Client: The target is a DUF6894 domain-containing protein from Methylobacterium, possibly just one domain of it: MRSRRLSIGAVMPRYFFHVFDSDACHDHEGKELPNWQAAQVVAILHMGTILQNNAAEISVGDDWHMDVMNETGILLFRLDFSIVRSAILDQISNKYIYLDSNNKDL

My starting design is a 78-residue minibinder: SDIFRESLRRIKEHLERVLEESSPDDLEFDVRFVRLMARRLLRRMRRSDDDDDELRRTIRDAERFIDRIERILERLRA

Predicted structure:
Amino acid sequence: MRSRRLSIGAVMPRYFFHVFDSDACHDHEGKELPNWQAAQVVAILHMGTILQNNAAEISVGDDWHMDVMNETGILLFRLDFSIVRSAILDQISNKYIYLDSNNKDL
Amino acid sequence: SDIFRESLRRIKEHLERVLEESSPDDLEFDVRFVRLMARRLLRRMRRSDDDDDELRRTIRDAERFIDRIERILERLRA
């Protein structure tokens, strides 16, 4: 486990965190981390940060993912996020919208 | 509208926490990630395509915020 560039001669692995929604956001610089498990923690934490800070504008039907790659371009793992609306939920929502329009006020 | 303005406010607050709290080893990456969130929000706002003056102001505010982030990144890399 090594976190420094030189000193007892080890190079820390570097990991790249690419985010894909309607566009690709490539991470060209990456981050040095001690191992892929640390990269997984970083990916999970940053996924959570996106969800927390953008929750109000994320829509049903959106999907996006984060790819974590090593220095040789191998995909190590992917985090997927999506909101999938069922057909039953659409029927229920339309029913309650009509009821709400007719009975609601205040 | 209000949803976009609230999201931008939260992203700005997150940048301030990053600048105050991230370790030196994490700082540049965390700032790049704030930029990603701001750019994503800006794309969403531009696709909204409304005549709302407050939306236009929020778009301009996000653009200025992204410019600030770019300057921070330039200093971190110097």

How does it sit?

Consultant: All the structures and outcomes here are computed, and none is measured. The binder's second helix makes most of the contacts. Its Phe29, Phe33, Leu36 and Met37 lie against target residues including Phe17, Val19, Val42, His46 and Ile50, while its arginines pair with acidic side chains such as target Asp21, Asp27, Glu29 and Glu57. The first helix touches target Thr49, Ala56 and Glu57.

Client: What about substituting lysine for Arg32 and phenylalanine for Leu36 in the binder?

Consultant: Arg32 forms salt bridges with target Asp27 and Glu29 and hydrogen-bonds to the Gly30 backbone; Leu36 rests on target Val19. Computed binding goes down sharply, and the mutant has no reliable placement. Lost hydrogen bonds or crowding could be responsible, but the two substitutions cannot be separated.

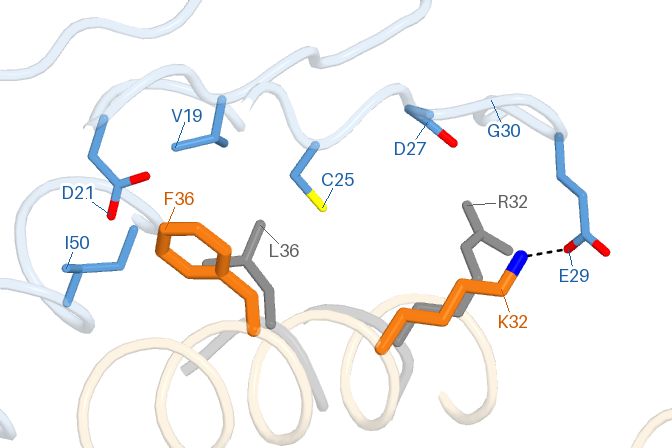
Lysine for Arg32 and phenylalanine for Leu36, with old side chains gray, new ones orange and target residues, including Val19, Asp27 and Glu29, blue. These views use one predicted model apiece and draw its polar contacts as dashes; the text counts only contacts that most of the models share.

Client: And alanine in place of Ile3, with threonine in place of His14?

Consultant: Ile3 touches target Ala56 and Glu57, and His14 touches target Thr49. The pair is predicted to strengthen binding and becomes the baseline. Ala3 keeps both neighbors, Thr14 hydrogen-bonds to target Asn53, and binder Ser7 and Ile11 now reach target Asn54 and Asn53, respectively. Smaller side chains may let the first helix settle closer, though neither can be credited alone.

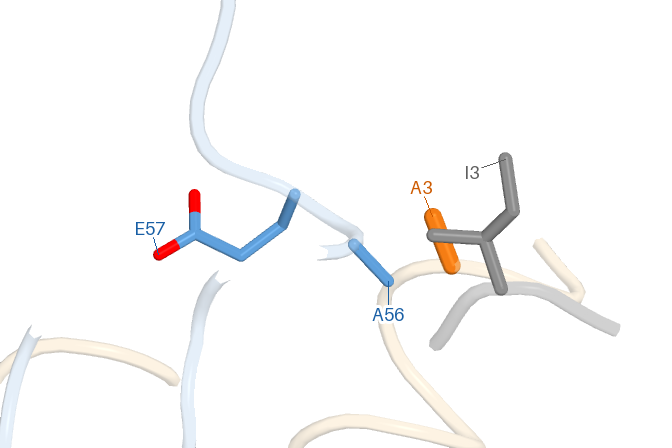
Alanine in place of Ile3, beside target Ala56 and Glu57.

Client: Tyrosine in place of Arg44?

Consultant: Arg44 pairs with target Asp21, Glu57 and Asp62. Computed binding falls far below the baseline. Tyrosine offers only a hydrogen bond to Asp21, and first-helix contacts rearrange. This acidic cluster probably needs a positive charge.

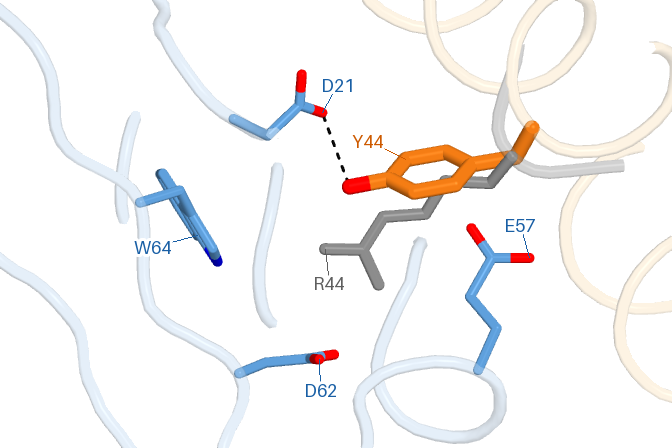
Tyrosine in place of Arg44, near target Asp21, Glu57 and Asp62.

Client: Serine in place of Asp2?

Consultant: Asp2 has no lasting contact with the target. Computed binding is essentially unchanged, so the baseline stays. Serine makes no steady contact either.

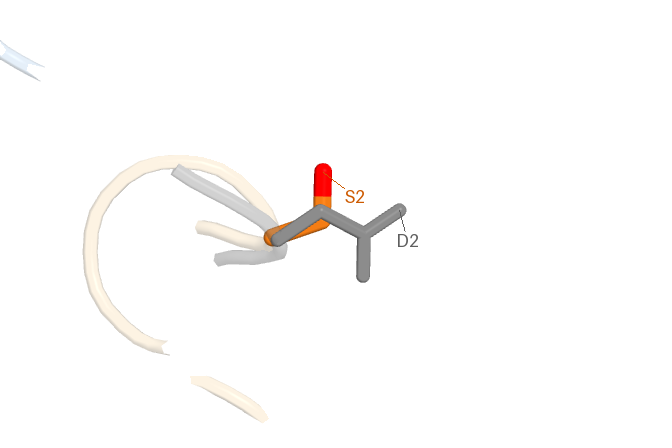
Serine in place of Asp2, with no target residue close enough to draw.

Client: What does methionine do in place of Phe33?

Consultant: Phe33 lies against target His46, Thr49 and Ile50. The substitution is predicted to weaken binding. Methionine keeps only His46, which binder Phe29 stops touching. A broad, rigid ring seems to cover this helix surface better than a flexible chain.

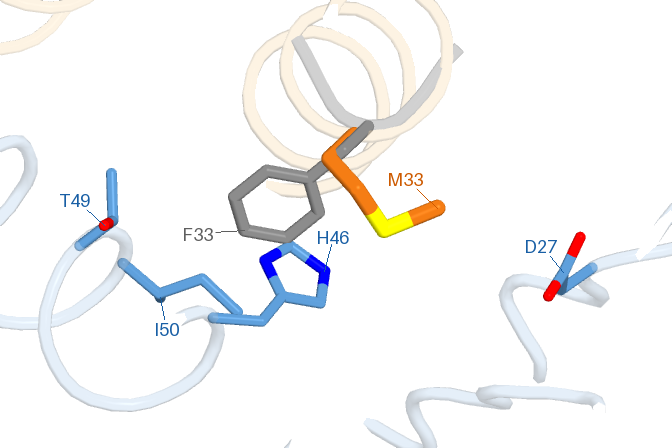
Methionine in place of Phe33, near target His46, Thr49 and Ile50.

Client: Aspartate in place of Glu28?

Consultant: Glu28 sits near target Glu29, a like charge. Computed binding goes down a long way, and the mutant's position on the target is uncertain. The contacts don't explain this, since the charge is the same.

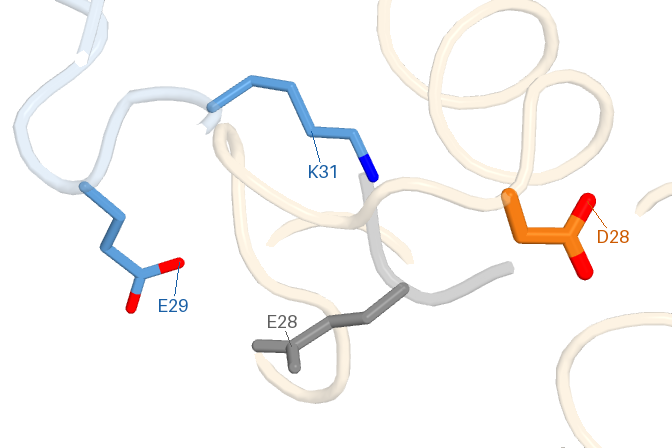
Aspartate in place of Glu28, laid onto the earlier design's pose, near target Glu29 and Lys31.

Client: How about arginine in place of Ser7?

Consultant: Ser7 touches target Asn54. This is predicted to weaken binding greatly. Arginine gains a salt bridge to target Glu57, but binder Ala3 and Glu6 lose target Ala56, and Phe4 loses Glu57. Its bulk may push the first helix away, costing more than the bridge supplies.

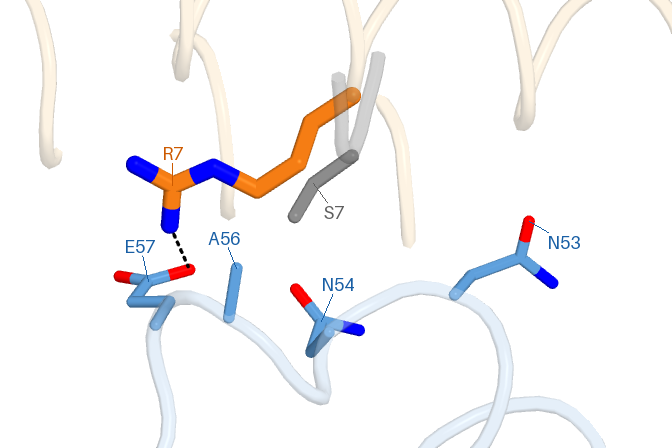
Arginine in place of Ser7, near target Asn54, Ala56 and Glu57.

Client: Glutamate in place of Asp26, together with glycine in place of Arg40?

Consultant: Asp26 pairs with target Lys31; Arg40 pairs with target Asp21 and Glu57 and leans on Ile50. Computed binding goes down steeply. Glu26 only grazes Lys31, Gly40 holds nothing, and binder Arg44 loses target Asp62. Glycine can also loosen a helix, but either substitution could contribute.

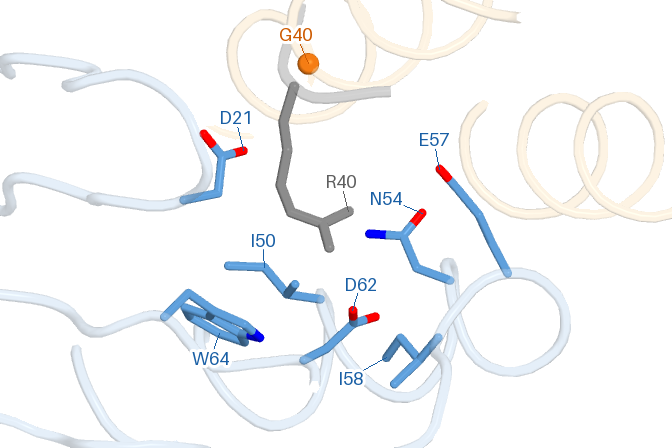
Glycine in place of Arg40, near target Asp21, Ile50 and Glu57.

Client: Asparagine in place of Arg44?

Consultant: That arginine bridges target Asp21, Glu57 and Asp62 in the baseline. Computed binding goes down, though less than with tyrosine. Asparagine hardly reaches Glu57, and binder Arg40 loses its bridge there, while Arg43 picks up Asp21. Both replacements are neutral, which again points to charge.

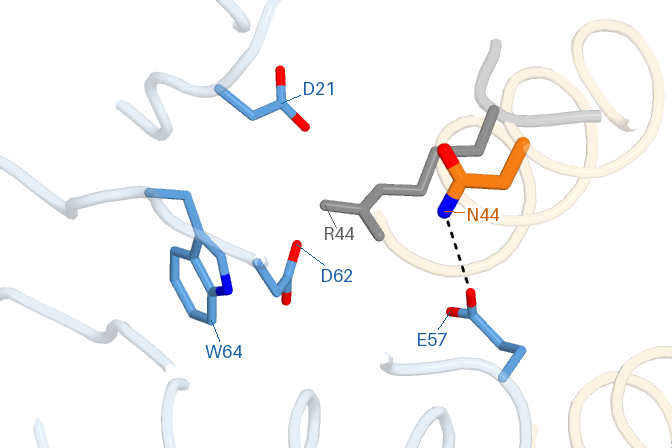
Asparagine in place of Arg44, near target Asp21, Glu57 and Asp62.

Client: Phenylalanine in place of Leu41?

Consultant: Leu41 rests against target Glu57. Computed binding goes up, making this mutant the baseline. Phenylalanine keeps that contact, binder Ser7 trades target Asn54 for a hydrogen bond to the Asn53 backbone, and Arg47 touches target Ser22. The ring may cover Glu57's carbon chain better, but the contacts give no clear answer, as binder Arg40 loses its bridge to Glu57 and Met37 loses Asn53.

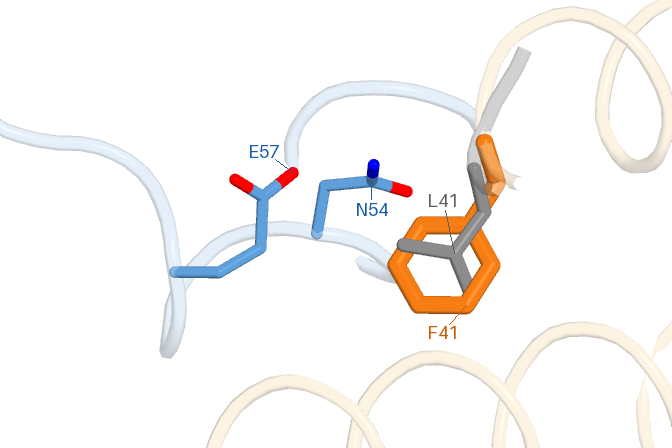
Phenylalanine in place of Leu41, beside target Asn54 and Glu57.

Client: Glutamine in place of Lys12?

Consultant: Lys12 makes no steady target contact. Computed binding stays about level, and the baseline stands. Glutamine is also clear of the interface, although binder Phe41 loses touch with target Glu57.

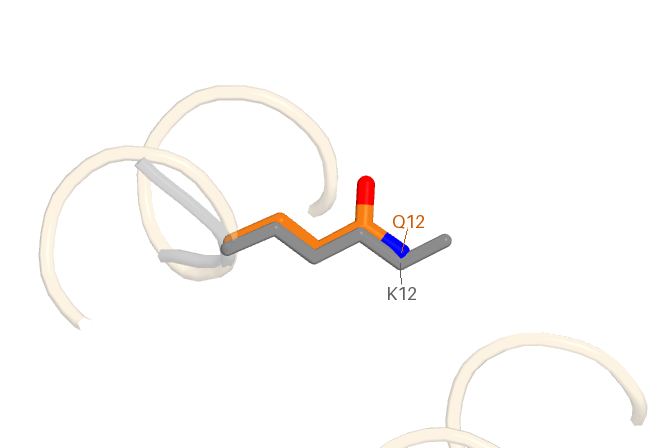
Glutamine in place of Lys12, with no target residue near enough to show.

Client: What happens with glycine in place of Leu36?

Consultant: Leu36 now nestles against target Val19 and Cys25. The substitution is predicted to weaken binding severely. Glycine just brushes Cys25, and binder Arg43 loses a hydrogen bond to the target Ala24 backbone. Removing the side chain probably leaves a nonpolar gap and a less stable helix.

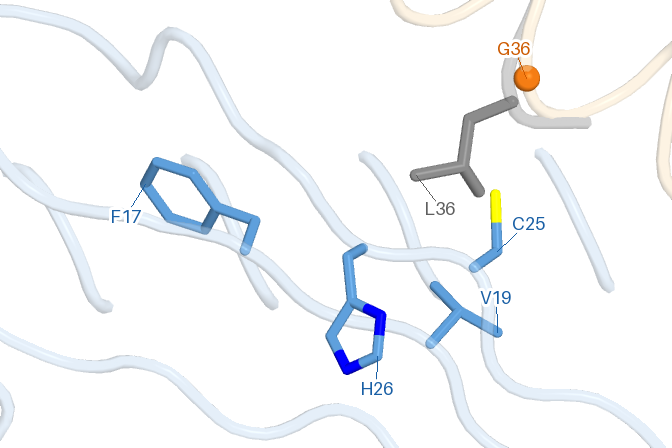
Glycine in place of Leu36, near target Val19 and Cys25.

Client: Isoleucine back in place of Ala3, plus histidine in place of Leu36?

Consultant: Ala3 touches target Ala56 and Glu57, and Leu36 covers target Val19 and Cys25. Computed binding drops heavily, with no trustworthy pose. A polar ring may suit leucine's nonpolar spot poorly, but this mutant doesn't isolate it.

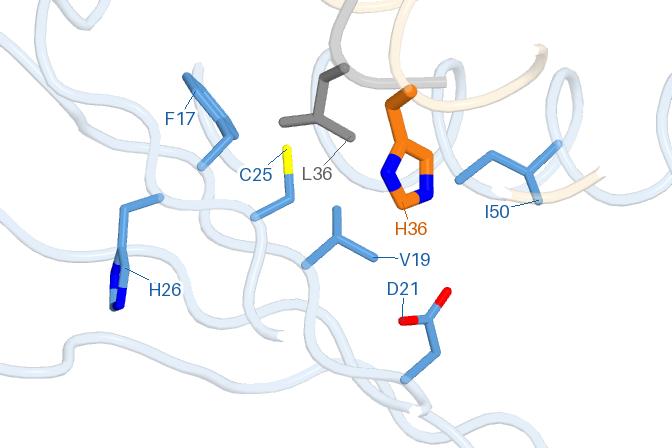
Histidine in place of Leu36, near target Phe17, Val19 and Cys25.

Client: And serine in place of Asp2 on the current baseline?

Consultant: Asp2 still has no steady partner on the target. Again computed binding hardly moves, and the substitution is not kept. Serine finds no partner either.

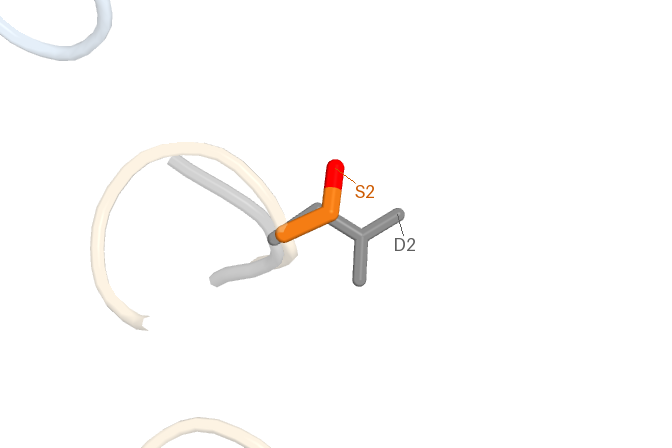
Serine in place of Asp2, with no target residue within drawing range.

Client: Glutamine in place of Arg32?

Consultant: Arg32 holds target Asp27, Glu29 and the Gly30 backbone. Computed binding goes down by a wide margin. Glutamine instead touches target Cys25 and hydrogen-bonds to the His26 backbone, while binder Asp25 loses target Lys31 and Arg44 loses target Glu57. Arginine's charge and forked hydrogen-bonding tip probably anchor this loop; the lysine mutant fits that reading, though it also changes Leu36.

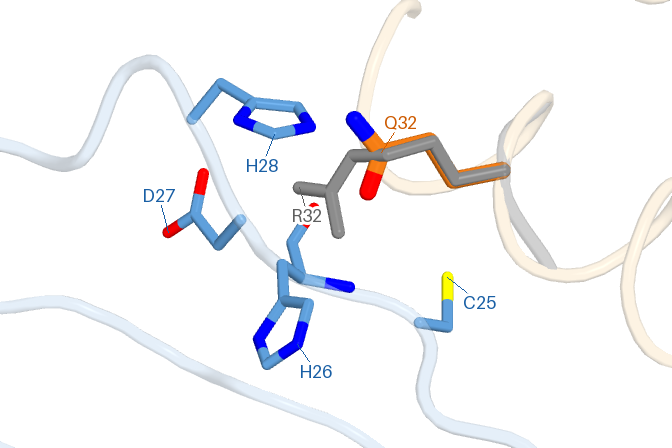
Glutamine in place of Arg32, with the old binder laid onto the new pose, near target Cys25, His26 and Asp27.

Client: Lysine in place of Arg10?

Consultant: Arg10 hydrogen-bonds to the target Gln52 backbone and lies along Asn53. Computed binding is much the same, so arginine stays. Lysine keeps only the Asn53 contact, suggesting that the hydrogen bond adds little.

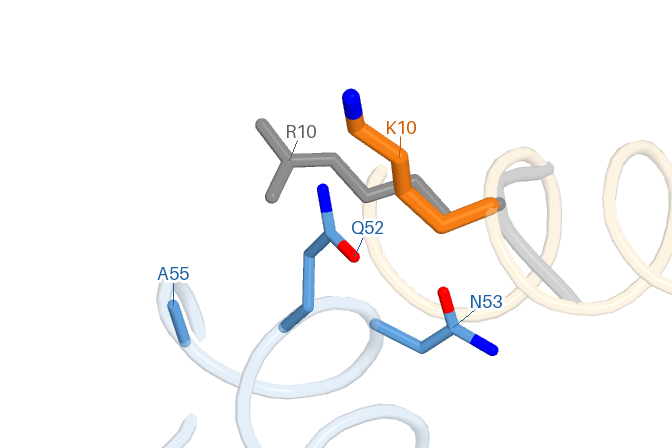
Lysine in place of Arg10, near target Gln52 and Asn53.

Client: Threonine in place of Ser7?

Consultant: Ser7 hydrogen-bonds to the target Asn53 backbone. Threonine is predicted to strengthen binding and joins the baseline. It gives up that bond and fits against target Asn54 and Glu57. Its extra methyl group probably fills a space too tight for arginine.

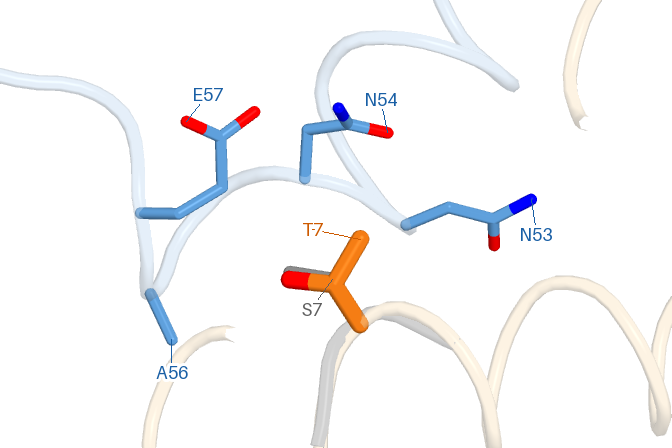
Threonine in place of Ser7, near target Asn53, Asn54 and Glu57.

Client: Which design is best overall?

Consultant: The one carrying Ala3, Thr7, Thr14 and Phe41. Its computed binding is far above the starting design's, and its interface is confidently predicted.

Its sequence is: SDAFRETLRRIKETLERVLEESSPDDLEFDVRFVRLMARRFLRRMRRSDDDDDELRRTIRDAERFIDRIERILERLRA

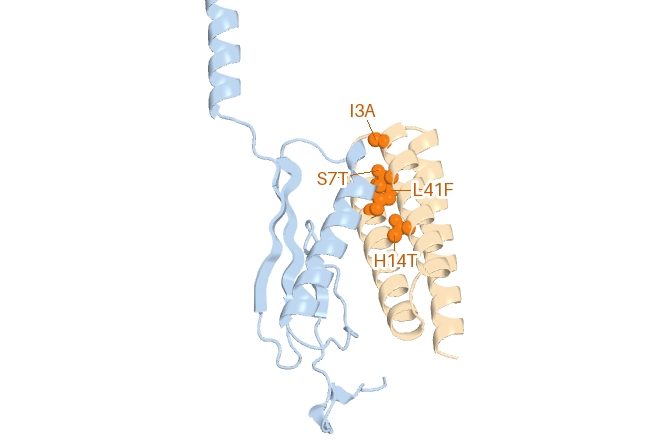
The whole final complex, target pale blue and binder pale orange, with side chains that differ from the start as orange spheres.

Client: What does this target want from a binder?

Consultant: The predictions favor a nonpolar core flanked by positive charge. On the second helix, that means an aromatic ring at 33 against target His46, Thr49 and Ile50, leucine at 36 against target Val19 and Cys25, and phenylalanine at 41 beside target Glu57. Binder Phe29 and Met37 extend the core but are not varied here. Arginine is favored at 32, for target Asp27 and Glu29, and at 44, for target Asp21, Glu57 and Asp62. Binder Arg40 and Asp26 also form salt bridges, though they are changed only together.

Along target Asn53 to Glu57, the predictions favor compact first-helix residues: threonine at 7 and, as a pair, alanine at 3 with threonine at 14. Binder positions 2, 10 and 12 tolerate the substitutions tried. The changes to avoid are neutral residues at 32 or 44, methionine at 33, glycine at 36, a long side chain at 7 and, for reasons that remain unclear, aspartate at 28.